# Substitutions in a minibinder against a Paramecium SCP2 domain-containing protein

The starting design was a helical minibinder of 81 residues that lay against a largely helical patch of an SCP2 domain-containing protein from Paramecium. Nothing here was measured experimentally: all structures and effects on binding were predicted by computation.

Target sequence, possibly one domain of the protein: MHSDPIFVFMASKGLSDKLRKKVKGKICFKVIRGSEHKLWLIDIDSKKVIPDTSKDADTIFNIQDDDMVCFSKGQTNLRTLFMRKKLVIEGDFANAIRFTSDLLPKMPLL

Starting binder sequence: SLIEEMRGMTLEELIARARAAKIEDQPPYLGFMWVRYGDDEAFLDFFEEVYRKMSAEQRRSFQERMQAFMEEVEAELAAQQ

The two are predicted to dock like this:
């Protein structure tokens, strides 16, 4: 997935203080590209990013890979994606809408 | 229209109007506020407050109703340039 570097960076460098303060619980990104998908679980409490699982996720974002990259760059937002039916949110919706693009690492090479 | 009425309101006015409304009537208010004030902490806190009061049944219909109303908001605002 073109979005994989975002999650790999978070796994290796850690979660930002801003993310840990604004969002709670377990957030899974289900990133979709054609017939394939990749799961990334952000466990705020344990400060870990875990590939290939949605175990105990409070919220699951179903998002296309290209849209995930645009979101990480601040070129779109979850509100716009949701409104246009490009984002499907499962589980805790109130927690989900707090996840803004500025909580993701800035990836200068993307 | 409800969209025109809300368009003239501040976030504080929208929250006050939504607090006076029934839980089943929340999707239009929350959808409009998310479109216009989606990054505002006061909105995000209010959204969570209302969402936590909803039953599981109310939450299932909530997303679809809010999404449908937000589509109407986008279309109406675009028509007004």

The middle of the interface was hydrophobic. Binder Trp34, on helix 3, rested against target Arg79, Phe82, Phe93 and Ile97. From helix 4, binder Phe43, Leu44 and Phe47 covered target Ile97, while binder Tyr51 hydrogen-bonded to the backbone of target Gly91 and Phe93. Helix 5 laid binder Gln63, Met66, Gln67 and Met70 across target Phe93, Phe82 and Met83. At the rim, binder Glu41, Asp45 and Glu48 formed salt bridges with target Arg98, and binder Glu71 and Glu74 paired with target Lys85 and Arg84, respectively.

Each step was made on the incumbent, the best design up to that point, and compared with it.

## Around target Phe82, Met83 and Asp92

Step 1 changed binder Gln26 to Lys, Arg52 to Tyr and Gln63 to Val. The modelled interface improved. Arg52, on helix 4, had made no lasting contact, whereas the tyrosine hydrogen-bonded to target Asp92 and lay against it and Ala94. On helix 5, Gln63 had touched only target Phe93, and the valine reached Phe82 too, plausibly because a compact nonpolar group suits those aromatic rings. Position 26, on helix 3, stayed out of contact.

Nearby, binder Trp34 gained target Ala96, while binder Met66 lost target Phe82 and binder Leu44 lost a backbone hydrogen bond to target Arg98. Tyr52 and Val63 were both credible sources of the gain, but neither was isolated. All three substitutions were carried forward.

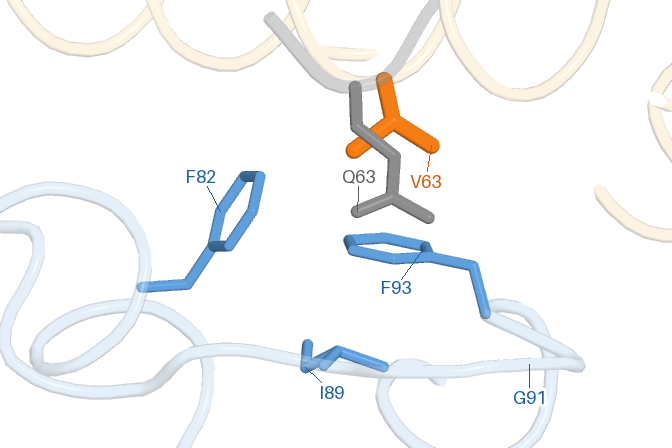
Binder Gln63 to Val is shown with the old side chain in gray, the new one in orange, and target Phe82, Ile89, Gly91 and Phe93 in blue. Only one of the repeated predictions is pictured each time, with dashes for its possible hydrogen bonds; a bond that most other predictions lack is treated as absent in the text.

Step 2, binder Val35 to Leu with Glu71 to Gln, was expected to help. On helix 3, the valine had only grazed target Arg79 and Met83; the longer leucine settled against Arg79, and neighbouring binder Trp34 gained a backbone hydrogen bond to that arginine. On helix 5, position 71 exchanged its salt bridge with target Lys85 for contact with target Met83 and a hydrogen bond to its backbone. An amide can donate a hydrogen bond to a backbone carbonyl, which a carboxylate cannot, and that may have favored the exchange. This design became the incumbent.

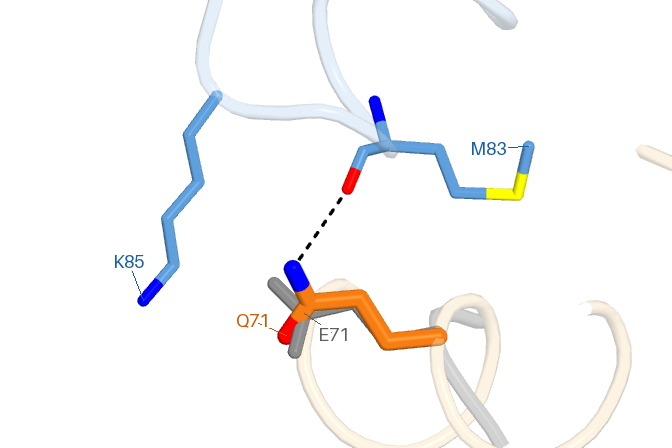
Binder Glu71 to Gln is shown beside target Met83 and Lys85.

## Positions outside the contact surface

In step 3, binder Glu5 to Arg and Gln58 to Glu left the modelled interface about the same. Neither position, on helices 1 and 5 respectively, held the target before or after, so the altered charges apparently had little to act on. The incumbent stayed.

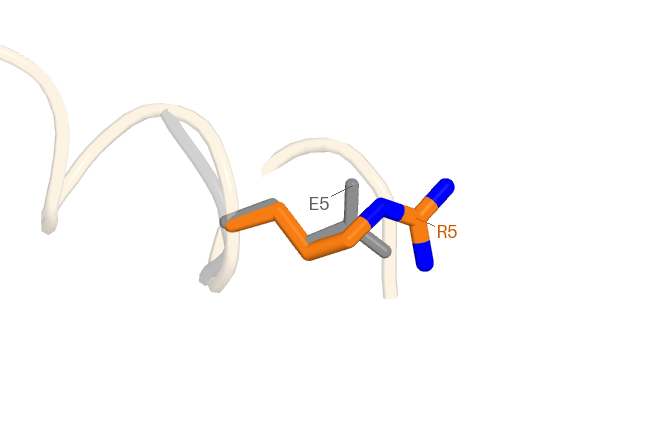
Binder Glu5 to Arg is shown, with no target residue near enough to draw.

Step 4 combined binder Ile3 to Val, Phe46 to Ala and Arg59 to Lys. No appreciable effect on binding was predicted, and none was kept. Old and new side chains alike lacked a stable target partner. Phe46 sat on helix 4 directly beside the contacting binder Phe47, but adjacent residues in a helix point about 100 degrees apart, which probably explained why its ring could go.

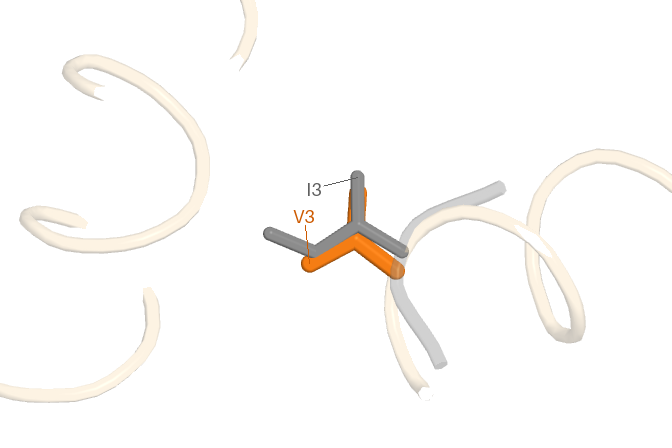
Binder Ile3 to Val appears without any target residue in drawing range.

Binder Leu2 to Glu, Ile23 to Val and Ala68 to Glu made up step 5, which was expected neither to help nor to hurt. These sites, on helices 1, 3 and 5, did not engage the target, and the added carboxylates found no steady partner among its basic residues. The incumbent was retained.

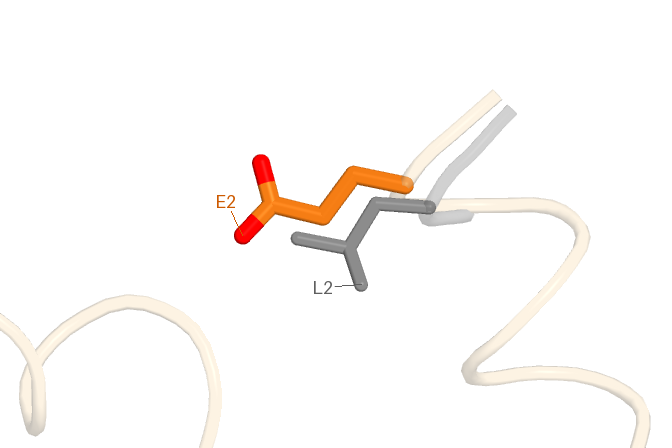
Binder Leu2 to Glu is shown, too far from the target for any of its residues to appear.

Step 6 brought together binder Phe46 to Ala, Gln58 to Glu and Glu72 to Arg, and the modelled interface held level. The substituted positions remained out of contact. Binder Met70 picked up target Arg79 without evident benefit, and the variant was set aside.

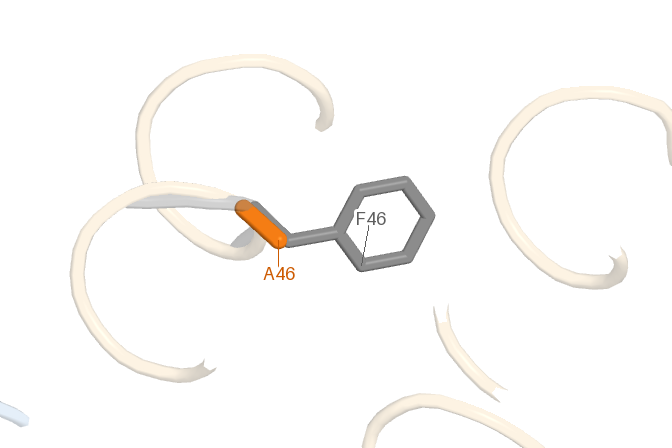
Binder Phe46 to Ala is shown with no target residue close by.

## The face over target Phe93, Ile97 and Arg98

Step 7 changed binder Tyr51 to Gly, Met70 to Gln and Glu74 to Arg. The modelled interface deteriorated severely. The binder could no longer be placed reliably, so only the old contacts offered clues. Tyr51 had covered target Phe93 and Ala94 and bonded to the Phe93 backbone, Met70 had lain on target Phe82 and Met83, and Glu74 had paired with target Arg84. Removing a ring, making a hydrophobic contact polar and bringing like charges together could each have contributed. The incumbent stood.

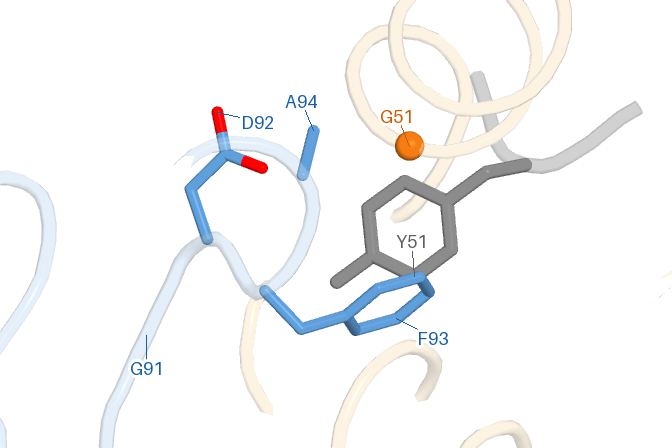
Binder Tyr51 to Gly is shown against target Gly91, Asp92, Phe93 and Ala94.

For step 8, binder Phe47 to Met, Val63 to Gln and Ala68 to Glu, the prediction was essentially unchanged. Met47 met target Phe93, Ala94 and Ile97 just as the ring had, suggesting that a flexible hydrophobe could fill that space. Gln63 kept target Phe82 and Phe93 and added a hydrogen bond to the backbone of target Ile89; position 68 stayed free. Target Arg79 gained a salt bridge with binder Asp39 but lost its contact with binder Leu35 and its hydrogen bond with binder Trp34. Gains and losses may have cancelled, and nothing was carried forward.

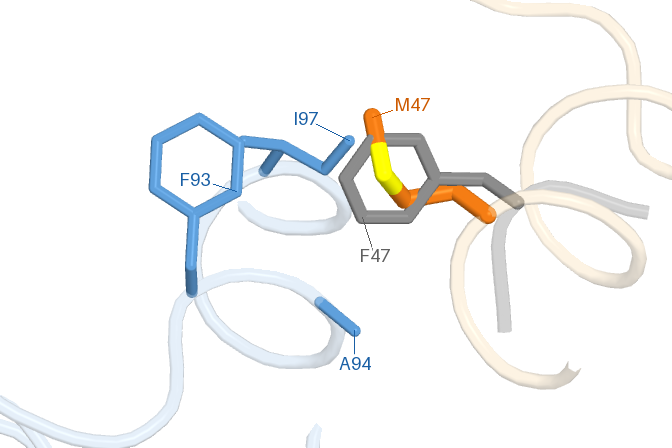
Binder Phe47 to Met is shown among target Phe93, Ala94 and Ile97.

Step 9 tried binder Asp39 to Glu, Phe43 to Trp and Glu48 to Asp, with little expected effect. Loop position 39 lost a marginal touch on target Thr100. Trp43 leaned on target Ile97 as the phenylalanine had, so the larger ring reached nothing new. The shorter Asp48 gave up nonpolar contact with target Arg98 but preserved the salt bridge, hinting that charge mattered more than length there. The incumbent remained.

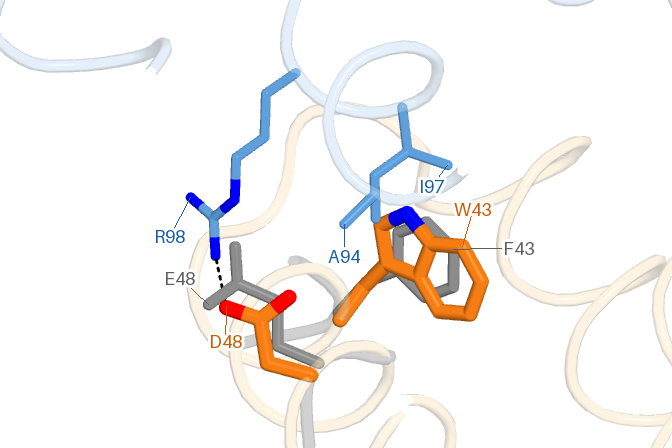
Binder Glu48 to Asp and Phe43 to Trp are shown with target Ala94, Ile97 and Arg98.

Binder Tyr51 to His and Met70 to Phe, in step 10, were expected to hurt badly. The histidine still touched target Phe93 and Ala94, but hydrogen-bonded to target Asp92 in place of the Phe93 backbone. Binder Tyr52 meanwhile lost its hold on target Asp92 and Ala94. Phe70 kept the methionine's partners, target Phe82 and Met83, and new contacts appeared along helix 5, including binder Phe62 with target Phe93. Disruption of the tyrosine pair was a plausible cause, although the rigid ring at 70 could not be excluded. Both substitutions were dropped.

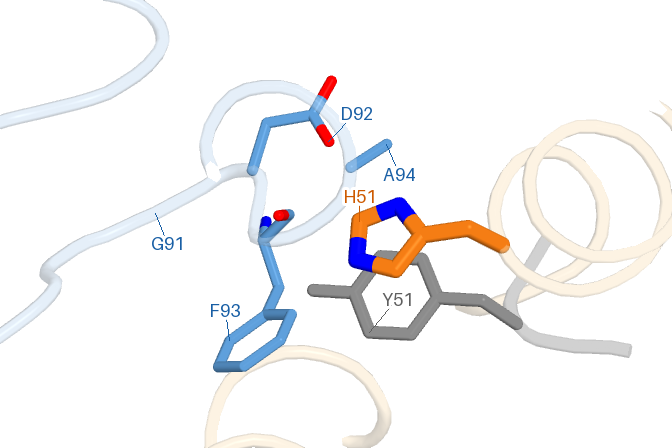
Binder Tyr51 to His is shown next to target Gly91, Asp92, Phe93 and Ala94.

With binder Gly31 to Ala and Arg59 to Lys in step 11, the modelled interface neither improved nor deteriorated. Alanine generally favors a helix more than glycine does, but neither this helix 3 site nor position 59 had a persistent target contact in either form. The incumbent was kept.

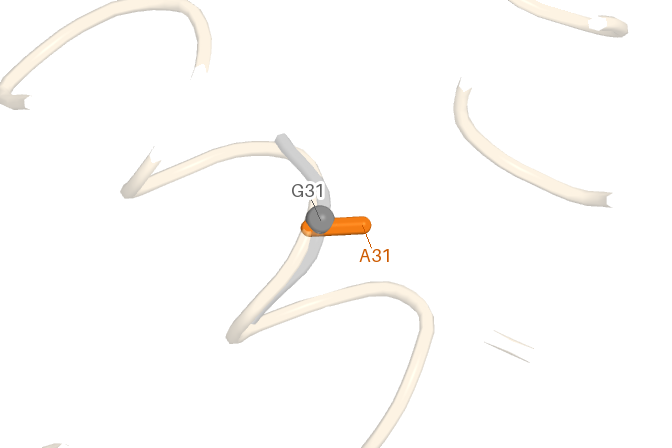
Binder Gly31 to Ala is shown, with the target beyond drawing distance.

## The aromatic centre and the target backbone

Step 12 changed binder Leu44 to Ile, Phe47 to Leu and Tyr51 to Trp, all on helix 4. The modelled interface deteriorated. Ile44 kept target Ile97 and added Arg98, but the smaller Leu47 no longer reached target Phe93. Trp51 still covered target Phe93 and Ala94, yet lacked the tyrosine's hydrogen bond to the backbone. Binder Trp34 also lost target Ala96, and binder Glu41 its salt bridge with target Lys22. Hydrophobic character alone seemed insufficient without the appropriate reach and polar group. The variant was discarded.

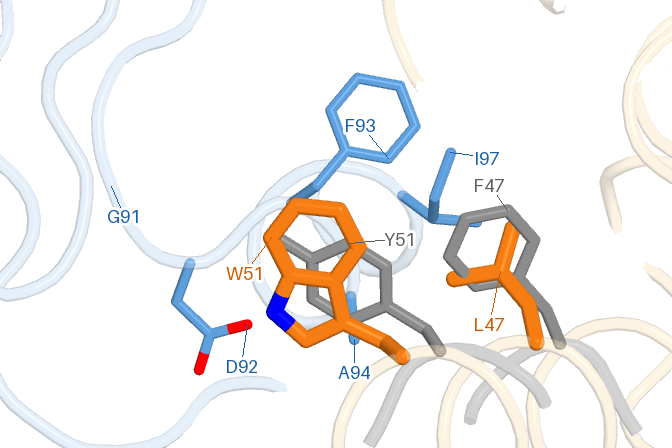
Binder Tyr51 to Trp and Phe47 to Leu are shown with target Gly91, Asp92, Phe93, Ala94 and Ile97.

Step 13, binder Trp34 to Glu, Tyr52 to Met and Gln67 to Tyr, was expected to hurt greatly. No dependable bound arrangement emerged. Trp34 had spanned target Arg79, Phe82, Phe93, Ala96 and Ile97, a mostly nonpolar site where a carboxylate would probably be costly to bury. Methionine lacked the hydroxyl that Tyr52 could offer target Asp92, and a bulky ring replaced the Gln67 amide that had bonded to the backbone of target Phe82. Their separate effects could not be resolved, and the incumbent stayed.

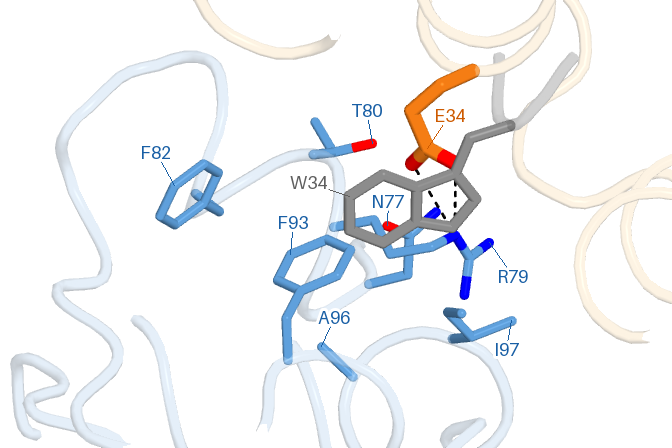
Binder Trp34 to Glu is shown with target residues including Arg79, Phe82, Phe93, Ala96 and Ile97.

In step 14, binder Glu48 to Gln, Tyr51 to Phe and Gln67 to Gly made the modelled interface deteriorate. Gln48 touched target Ala94 and held target Arg98 through a hydrogen bond instead of a salt bridge. Phe51 lay against target Asp92 and Phe93 but, having no hydroxyl, lost the bond to the backbone. Gly67 scarcely reached target Phe82, and the backbone bond there vanished too. Binder Met70 and Gln71 no longer rested on target Phe82 and Met83, respectively, suggesting a looser helix 5. None of these substitutions was retained.

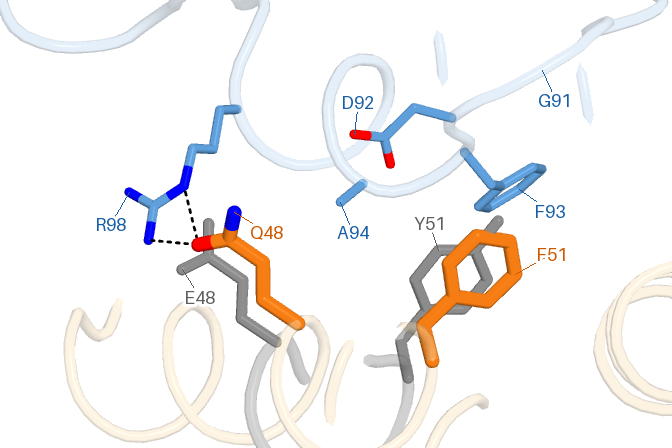
Binder Tyr51 to Phe and Glu48 to Gln are shown near target Gly91, Asp92, Phe93, Ala94 and Arg98.

Step 15 paired binder Tyr51 to Phe with Gln67 to Asn, and the modelled interface deteriorated sharply. Phe51 preserved contact with target Phe93 and Ala94, and Asn67 with target Phe82 though not Lys85, but neither hydrogen-bonded to the target backbone. Binder Trp34 lost target Ala96, and binder Gln71 no longer lay against target Met83. Only a hydroxyl and a methylene had been removed, which suggested that precisely placed backbone bonds mattered. The contacts did not explain why the loss exceeded that of step 14. The incumbent stood.

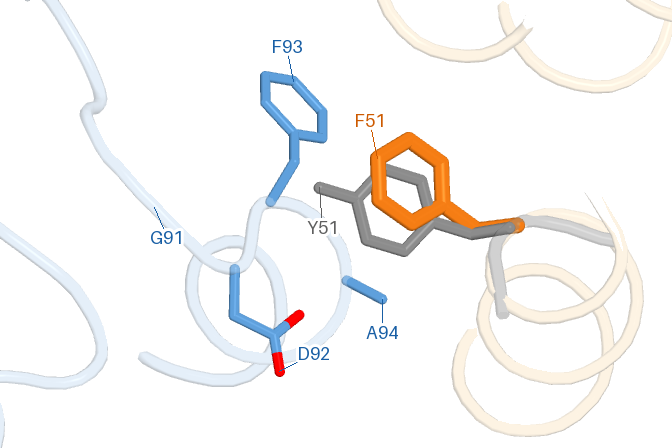
Binder Tyr51 to Phe is shown facing target Gly91, Asp92, Phe93 and Ala94.

## The flanks along binder helices 5 and 4

Binder Val63 to Gln, Gln71 to Glu and Val73 to Ile formed step 16, which was expected to hurt. Gln63 bonded to the backbone of target Ile89 and kept Phe93, but this time lost Phe82. Glu71 returned to its salt bridge with target Lys85 and abandoned Met83, while position 73 made no contact. Because Gln63 had been tolerated in step 8, suspicion fell more on Glu71, consistent with step 2, though the accompanying substitutions differed. The variant was not adopted.

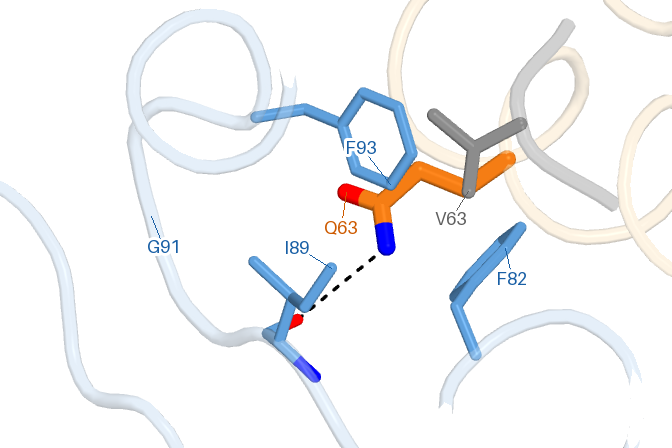
Binder Val63 to Gln is shown with target Phe82, Ile89, Gly91 and Phe93.

Step 17 changed binder Glu12 to Ala, Phe43 to Ile and Asp45 to Ala. The modelled interface improved. Position 12, on helix 2, had no target partner; Asp45 no longer held its original salt bridge in the incumbent, and the alanine added no contact. Ile43 actually lost the ring's contact with target Ile97.

The gains lay elsewhere: binder Tyr51 regained its hydrogen bond to the backbone of target Gly91, and binder Tyr52 formed one with target Arg98. Both tyrosines lost target Ala94, and binder Trp34 lost its backbone bond to target Arg79. Helix 4 may have reseated slightly, but the contacts did not identify the responsible substitution. All three were kept.

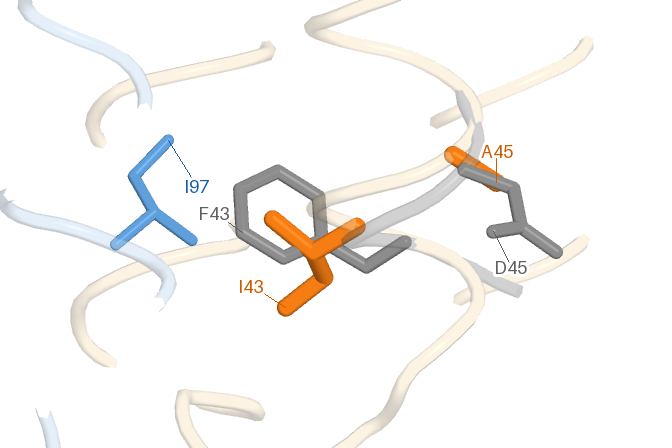
Binder Phe43 to Ile and Asp45 to Ala are shown with target Ile97.

## The whole interface

The design from step 17 was the best overall, and its confidently modelled interface was greatly improved over the start. It carried Ala12, Lys26, Leu35, Ile43, Ala45, Tyr52, Val63 and Gln71, accumulated in steps 1, 2 and 17.

Final binder sequence: SLIEEMRGMTLAELIARARAAKIEDKPPYLGFMWLRYGDDEAILAFFEEVYYKMSAEQRRSFVERMQAFMQEVEAELAAQQ

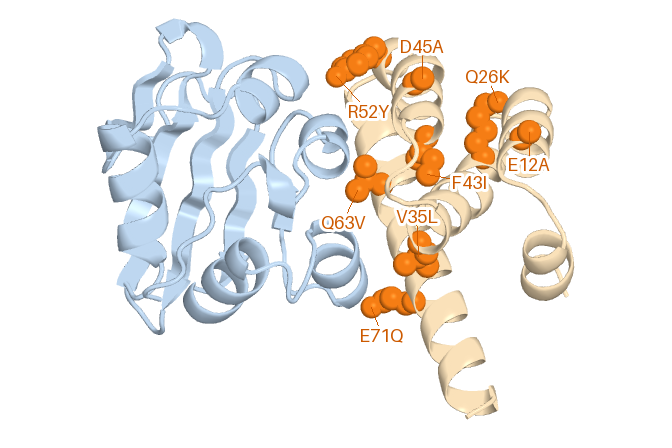
The final complex is shown with the target in pale blue, the binder in pale orange and the side chains that differ from the start as orange spheres.

The predictions favored broad hydrophobic cover of target Phe82, Met83, Phe93 and Ile97, supplied by a large aromatic at binder position 34 together with Leu35, Leu44, Phe47, Val63, Met66 and Met70. Methionine appeared tolerable at 47. Around that core they favored well-placed hydrogen-bonding groups: binder Tyr51 for the backbone of target Gly91 and Phe93, binder Tyr52 for target Asp92 and Arg98, and glutamines at binder 67 and 71 for the backbone of target Phe82 and Met83. Acidic side chains at binder 48 and 74 complemented target Arg98 and Arg84.

Substitutions always came in groups, so the preferences of single positions remained inferences. Every variant that replaced binder Tyr51 or Gln67 was expected to hurt, even with a close chemical relative. The predictions also argued against combinations that put a charge at binder 34, replaced Met70, reversed the charge at 74 or traded the backbone bond of Gln71 for a salt bridge. Steps confined to positions out of contact made little predicted difference.